# Shaping a nanobody around an exposed leucine of RelE

A leucine sits on a surface loop of the target, with nanobody side chains gathered around it. The target is the addiction module toxin RelE from an unclassified Acidobacteriota bacterium, and its sequence may represent a single domain. All structures here are models, and every effect on binding is a prediction from scoring them, not a measurement.

Target sequence: MSWTVSYTETAAKAIRKLDPQVKARVRAAIDALREDPHRGKSLQLTLKGLYSWRTGDWRILYRIEAQKIQILVITVGHRREVYDRIRELLK

Starting nanobody: EVQLAESGGGLVEPGGSLRLSCAASGRISGILAMGWGRQAPGKQRELVATISSGGRAQYVDSVKGRFTISRDNAKNTVYLQMNSLKPEDTAVYYCNALWVDEDYDFYYSWGQGTQVTVSS

A model of the two together, with the target as the first chain:
């Protein structure tokens, strides 16, 4: 089963700003989730439906929309930036 | 690297109260949230209550108004005050924590569990 991938405006902007090599790595990591989106780390204890997937120093936050067989990429960023975003969401 | 220790379980009559405690140790500076889950015999573990590092609490509908989660940040301890207990609340209660390591990788830790039995 292959899942479709969609992006928030925030995620699309973040990906567009990446250097070409990093952008390619991030896209390959996202493509790996299409085979099994549950490979990422679940944050659902306090952030329901949210997952984190990594490639090197980069993190991909996403949701799994099972009824649509869809992965929604929420944001992409350097590991510290994504951590700061999650910390803000938990305030 | 986060260790969790629960206490406070026991046997109580319907309508009674219990207070569960969960002390965190290890990499406590990385804890983003803590909470409680429970597992009744023959059933899947379910979330009960969570509290974020900022103090924001959430509950499942079946315990709203009866259970209160709270946090003592100085002691890195969370509590679950359980009032108006019902036989349906009988389960092993597990403390849990969402935390990050120094590489900003996310982990869950779970405690060993503490038994709560509500029976006349």
């Amino acid at each position: 089963m292959s899942w479709t991938v969609s992006y928030t405006e925030t995620a699309a902007k973040a990906i567009r700003k990446l250097d070409p090599q990093v952008k390619a790595r991030v896209r390959a990591a996202i493509d790996a989730l299409r085979e099994d989106p549950h490979r990422g780390k679940s944050l659902q204890l306090t952030l329901k439906g949210l997952y984190s997937w990594r490639t090197g120093d980069w993190r991909i936050l996403y949701r799994i929309e099972a009824q649509k067989i869809q992965i929604l990429v929420i944001t992409v960023g350097h590991r510290r930036e994504v951590y700061d975003r999650i910390r803000e969401l938990l305030k | 690297e986060v260790q969790l220790a629960e206490s406070g379980g026991g046997l109580v009559e319907p309508g009674g109260s219990l207070r569960l405690s969960c002390a965190a140790s290890g990499r406590i500076s990385g804890i983003l949230a803590m909470g409680w889950g429970r597992q009744a015999p023959g059933k899947q573990r379910e979330l009960v209550a969570t509290i974020s590092s900022g103090g924001r609490a959430q509950y499942v509908d079946s315990v709203k108004g009866r259970f209160t989660i709270s946090r003592d940040n100085a002691k890195n301890t969370v509590y679950l005050q359980m009032n108006s207990l019902k036989p349906e609340d009988t389960a092993v209660y597990y403390c849990n924590a969402l935390w990050v390591d120094e590489d900003y990788d996310f982990y869950y830790s779970w405690g060993q569990g503490t038994q709560v039995t509500v029976s006349s």

Residues are numbered sequentially along each chain, without an antibody numbering scheme. That leucine is the target's L45, in a loop running from K41 to L47. The site also includes strand residues S52, R54 and R59, and a helical stretch from R79 to L90. Each variant is compared with the parent sequence, meaning the best design so far.

## CDR3 and the L45 loop

What does N96I do to a CDR3 asparagine that rests against the target's L45? The variant ranks about level with the parent sequence and is not kept. Isoleucine touches the same leucine, while the binder's framework L47 picks up target Q44 and its D103 backbone bonds to R79. A greasier neighbor for L45 brings no clear predicted benefit.

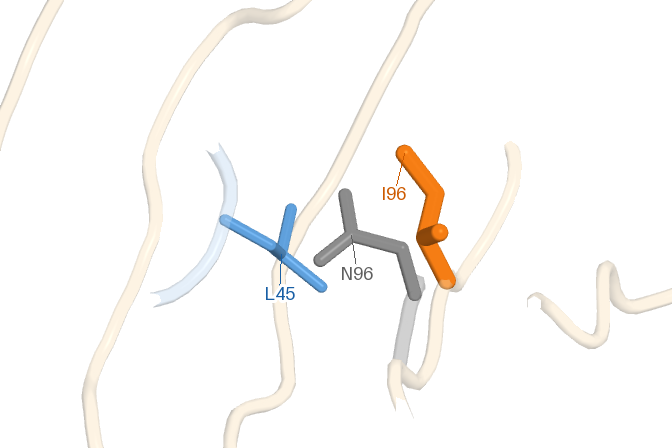
N96I beside target L45, with the old side chain in gray, the new one in orange and target residues in blue. Each close-up shows one of several predicted models, with close polar atoms joined by dashes; the description keeps to bonds found in a majority of the models.

How does Y104D/Y108H fare? In CDR3, Y104 lies against the target's R79, R80 and Y83 and hydrogen-bonds to R80, while Y108 covers S42, L43 and L45 and bonds to that loop's backbone. Predicted binding is weaker. The model cannot place this variant reliably, so there are no new contacts to interpret, and the loss cannot be divided between the two mutations.

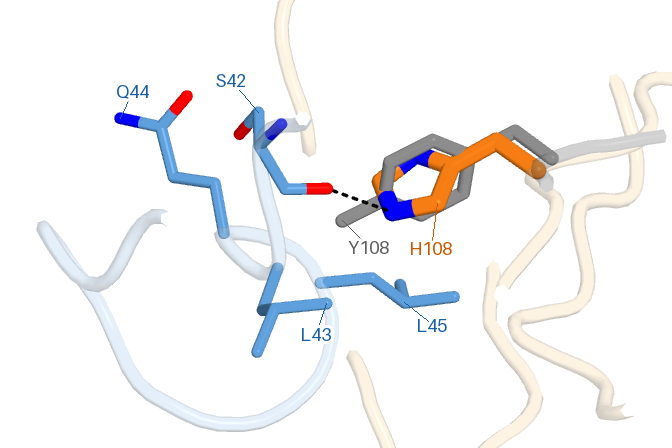
Y108H with target S42, L43, Q44 and L45.

What about N96Y, which puts an aromatic ring where the asparagine meets target L45? Expected affinity is essentially unchanged, and asparagine stays. The tyrosine also touches L45, the binder's L98 shifts from L43 to T46, and Y108 adds backbone hydrogen bonds along the target loop. With three quite different residues scoring alike, position 96 appears tolerant.

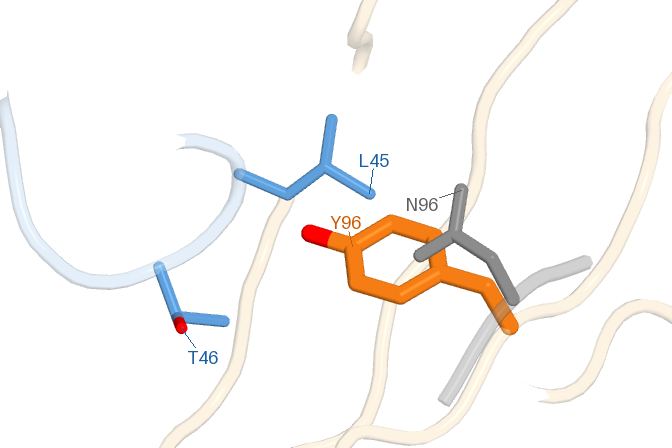
N96Y with target L45 and T46.

What happens with F106L/Y107N? The CDR3 residue F106 nestles among the target's L43, S52 and I86 and makes a backbone hydrogen bond to K41, whereas Y107 only brushes K41. This pair scores below the parent sequence. Leucine keeps the backbone bond and L43 but no longer reaches S52 or I86, and N107 stays peripheral. A less completely filled pocket is a plausible cause, though neither mutation is tested alone.

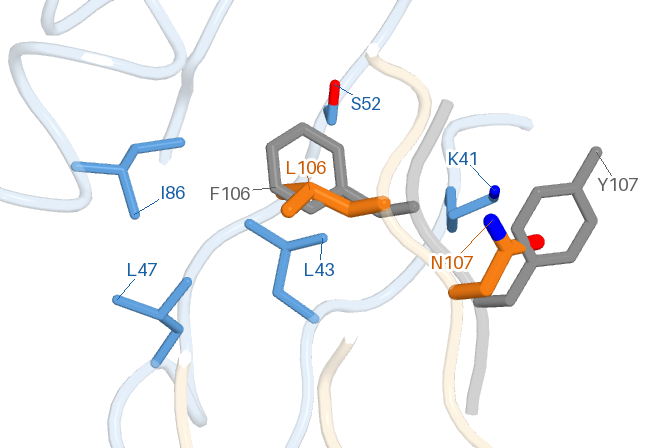
F106L/Y107N with target K41, L43, L47, S52 and I86.

## CDR3 among the arginines

What does Y104D do by itself, replacing the ring that lies against target R79, R80 and Y83? It is expected to reduce affinity sharply, and no dependable binding pose emerges. Aspartate might seem a natural partner for arginines, but a tyrosine offers a broad face for their side chains to lie on, as well as a hydrogen-bonding group. A short carboxylate probably cannot replace that surface.

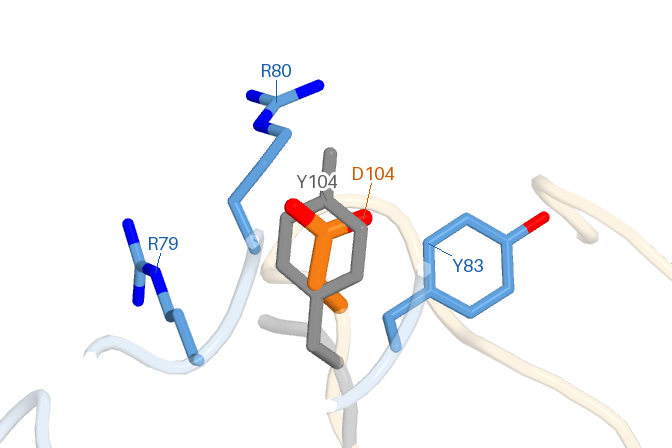
Y104D with target R79, R80 and Y83.

Next door, D103 forms a salt bridge with target R79 and a backbone hydrogen bond to R59, so how does D103G compare? Predicted binding is stronger, and this variant becomes the parent sequence. Glycine keeps the backbone bond and gives up the salt bridge. The contacts alone do not explain the gain. Perhaps the aspartate strains the loop or costs more to strip of water than its ion pair repays.

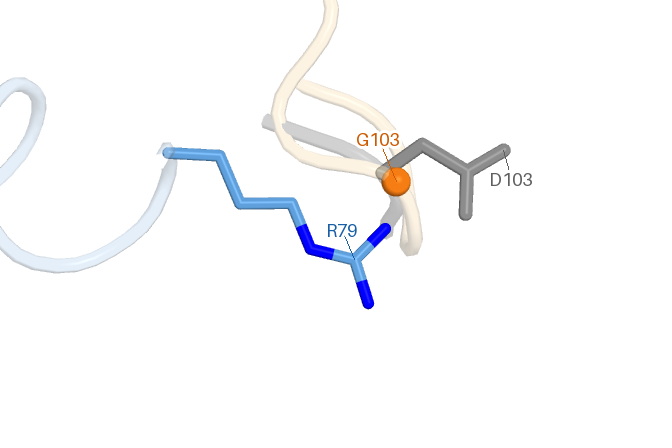
D103G near target R79.

With G103 in place, what does Y104E make of the tyrosine's seat on target R79, R80 and Y83? The variant ranks far worse, again without a trustworthy pose. Glutamate reaches farther than aspartate, yet both acids fare badly. This supports the idea that ring packing matters more here than complementary charge.

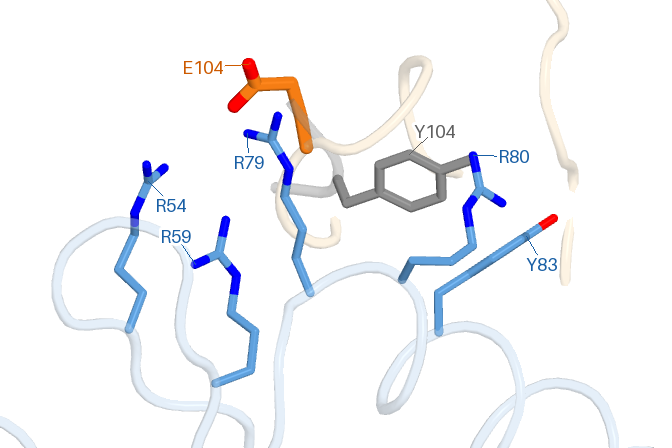
Y104E with target R54, R59, R79, R80 and Y83.

How does the pocket formed by target L43, S52 and I86 respond when its phenylalanine is changed by F106H? The mutation is computed to be strongly unfavorable, and the model settles on no convincing arrangement. Histidine is still aromatic, but it is smaller and more polar, which likely suits a space lined by leucine and isoleucine poorly.

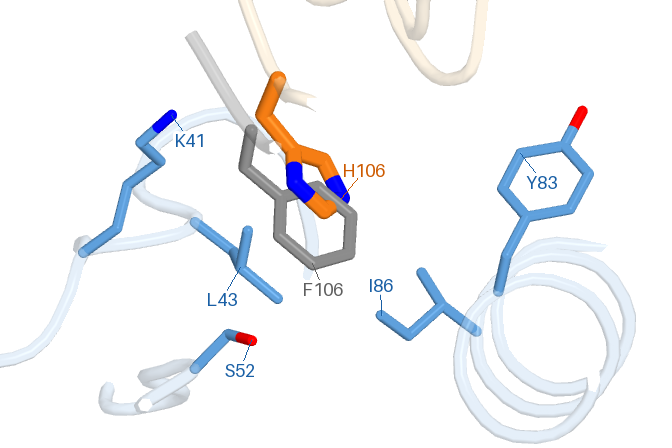
F106H with target K41, L43, S52, Y83 and I86.

## The helical face and the rim of the site

In CDR1, L32 leans on the target's Y83, I86 and L90, so what follows from enlarging it with L32F? The variant scores below the parent sequence. Phenylalanine keeps those partners and adds target L47 and R87, while the binder's A33 touches T46. The wider contact does not account for the drop, although the rigid ring may be slightly too bulky to seat well.

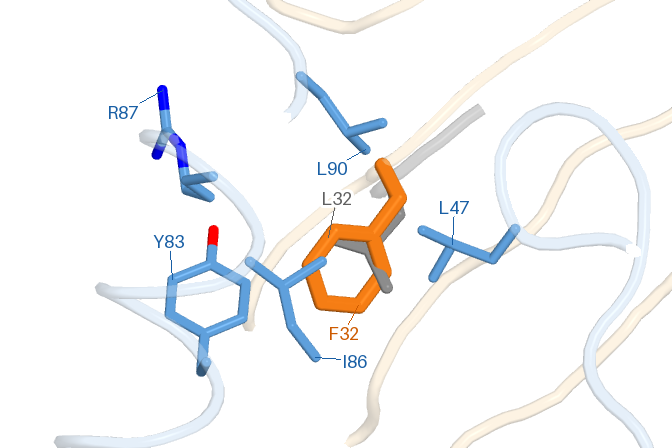
L32F with target L47, Y83, I86, R87 and L90.

What comes of S53Q/R56K in CDR2, where S53 grazes target R87 and R56 grazes L90 and K91? Together they are expected to reduce affinity. Both new side chains remain marginal. Elsewhere a few contacts form, including a hydrogen bond from the binder's T50 to T46, but its A33 and N96 lose L45 and its L32 loses I86. That loosened hydrophobic packing may be the cost, with neither mutation singled out.

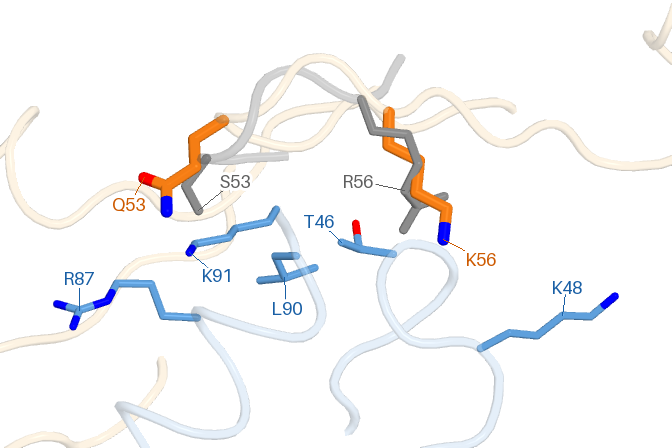
S53Q/R56K with target T46, K48, R87, L90 and K91.

And D105Q/Y108S, back in CDR3? D105 makes salt bridges to the target's R54 and R59, and Y108 now lies on Q44 and L45. The variant ranks worse. Glutamine touches K41 and hydrogen-bonds to R54 but cannot form the ion pairs, while serine bonds to Q44 and leaves L45. Either the lost charge or the lost ring could be responsible.

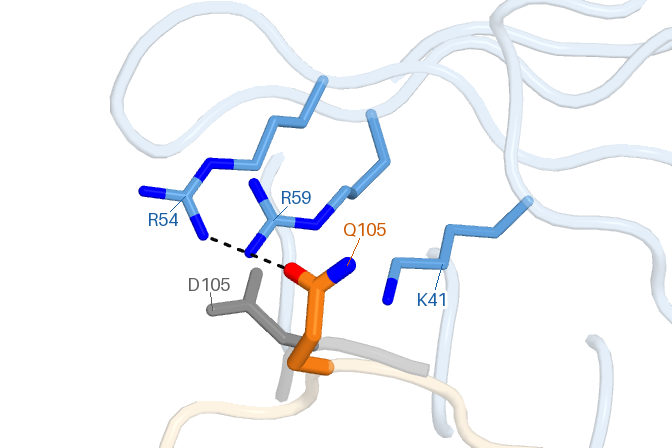
D105Q with target K41, R54 and R59.

G35, at the end of CDR1, has no consistent contact with the target, so what does G35I change? Predicted binding weakens. Isoleucine reaches target T46, as do the binder's A33 and L98, but its A33 and L47 come away from L45 and its L32 from I86. The added bulk seems to take up room the target loop needs, shifting it out of its previous fit.

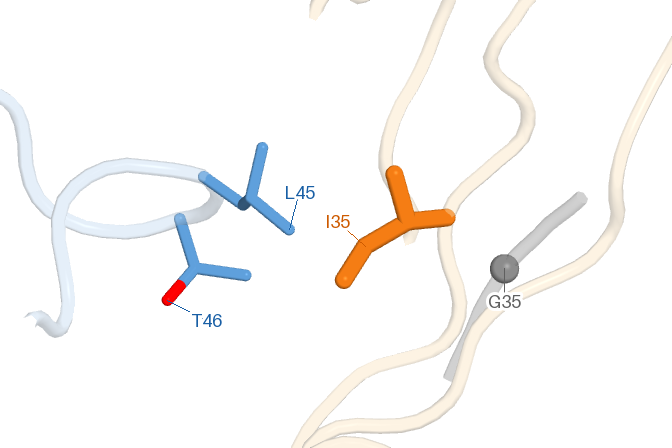
G35I with target L45 and T46.

What is the effect of one added methyl group, G30A, at a CDR1 glycine that just skims target Y83? It is computed to be highly unfavorable. Alanine makes no lasting contact, and although the binder's T50 gains L45, its L32 loses I86 and its F106 loses target S52. Glycine may permit a backbone shape that positions CDR1, which would explain so large an effect from so peripheral a residue.

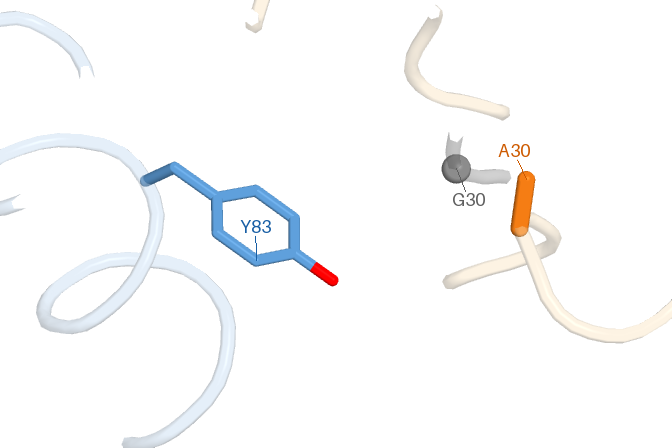
G30A near target Y83.

What if L32G removes the side chain that meets the target's Y83, I86 and L90? The variant falls far below the parent sequence, and its pose is too uncertain to read. Glycine leaves nothing to cover this hydrophobic patch and may also loosen the loop. Taken with L32F, the result suggests that leucine is close to the preferred size.

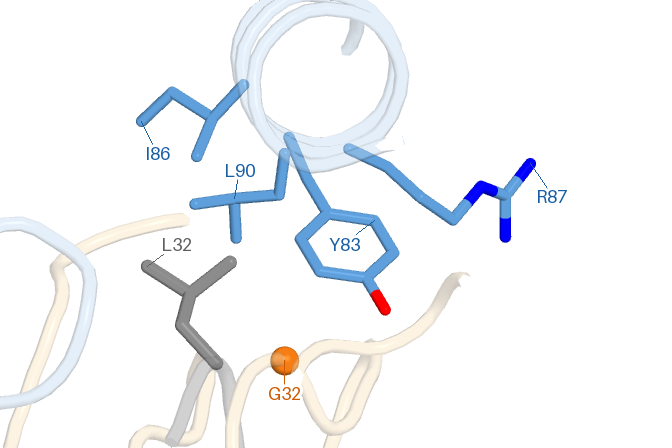
L32G with target Y83, I86, R87 and L90.

## CDR2 and CDR3 between loop and helix

T50 in CDR2 makes only glancing contact with target L45 in the current parent sequence, so how does T50K do? It is expected to enhance affinity and is carried forward. Lysine lies along L45 and hydrogen-bonds to the backbone of T46. Its shape probably serves both purposes, with a hydrocarbon stem for the leucine and an amine long enough in reach to find a backbone carbonyl.

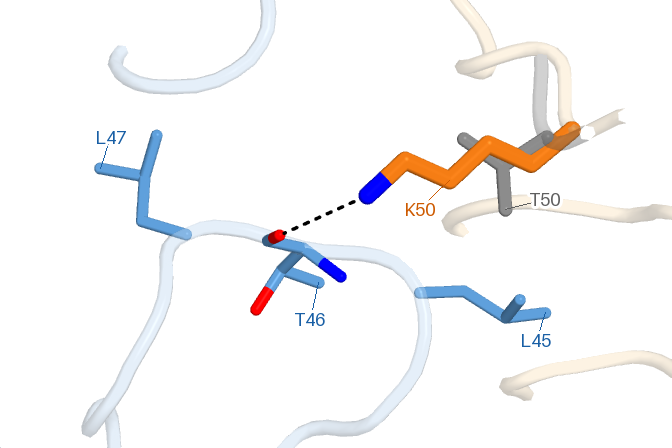
T50K with target L45, T46 and L47.

Where does S52L/G103N land? The binder's S52, in CDR2, hydrogen-bonds to the backbone of target L90, and G103 bonds through its own backbone to R59. The pair ranks better and becomes the new parent sequence. L52 trades the hydrogen bond for packing against L90, and N103 keeps the R59 bond. The binder's R56 now bonds to the L89 backbone and rests on K91, while L32 gives up a contact with R87. A snugger fit at the end of the helix is a likely explanation, but the two mutations are not separated.

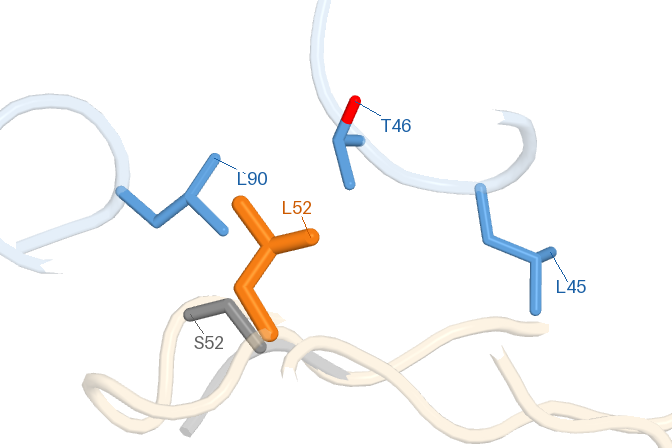
S52L with target L45, T46 and L90.

What does V100T do to the CDR3 valine that sits against target Y83? Predicted binding is much weaker. Threonine still touches Y83, and some contacts appear, including a backbone hydrogen bond between the binder's S53 and target L90. However, the binder's L32 loses I86, and its A33 and K50 lose L45. The two side chains have nearly the same shape, so the likely problem is a hydroxyl placed in nonpolar surroundings.

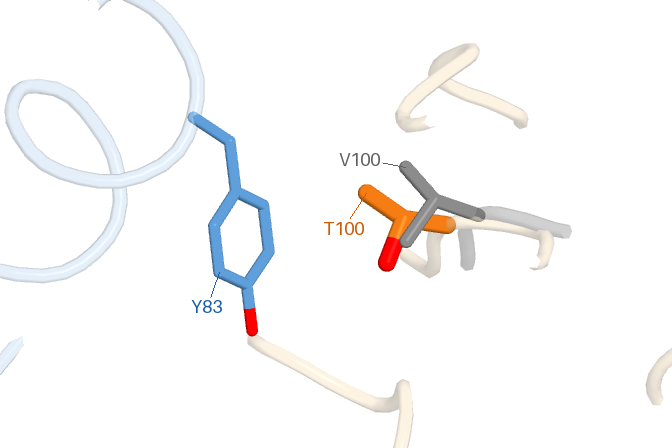
V100T with target Y83.

## What the RelE surface asks for

The best design carries T50K/S52L/D103N, with position 103 having passed through glycine. It ranks far better than the starting nanobody, and its modelled interface is of moderate confidence.

Final nanobody: EVQLAESGGGLVEPGGSLRLSCAASGRISGILAMGWGRQAPGKQRELVAKILSGGRAQYVDSVKGRFTISRDNAKNTVYLQMNSLKPEDTAVYYCNALWVDENYDFYYSWGQGTQVTVSS

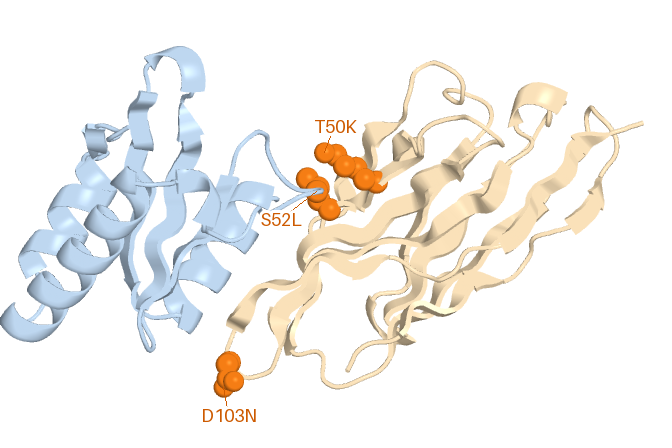
The whole final complex, with the target in pale blue, the binder in pale orange and side chains that differ from the start as orange spheres.

The predictions favor aromatic and hydrophobic anchors on the binder: Y104 against the target's R79, R80 and Y83, F106 in the pocket between L43 and I86, and L32 and V100 on the helical face around Y83. Around target L45, they favor a long lysine at binder position 50 and leave position 96 fairly free.

Charge is best judged position by position. The binder's D105 pairs with target R54 and R59, while at position 103 the higher-ranking designs have a neutral residue and keep the backbone bond. Keeping D105 and Y108, and placing leucine at binder position 52 against target L90, are also favored, though that evidence comes only from paired mutations.

The models argue against acids at binder position 104, polar replacements at 100 or 106, a much larger or smaller residue at 32, and added bulk at glycines 30 and 35. Above all, they favor preserving the close nonpolar fit around the target's L45, Y83 and I86 over collecting extra contacts.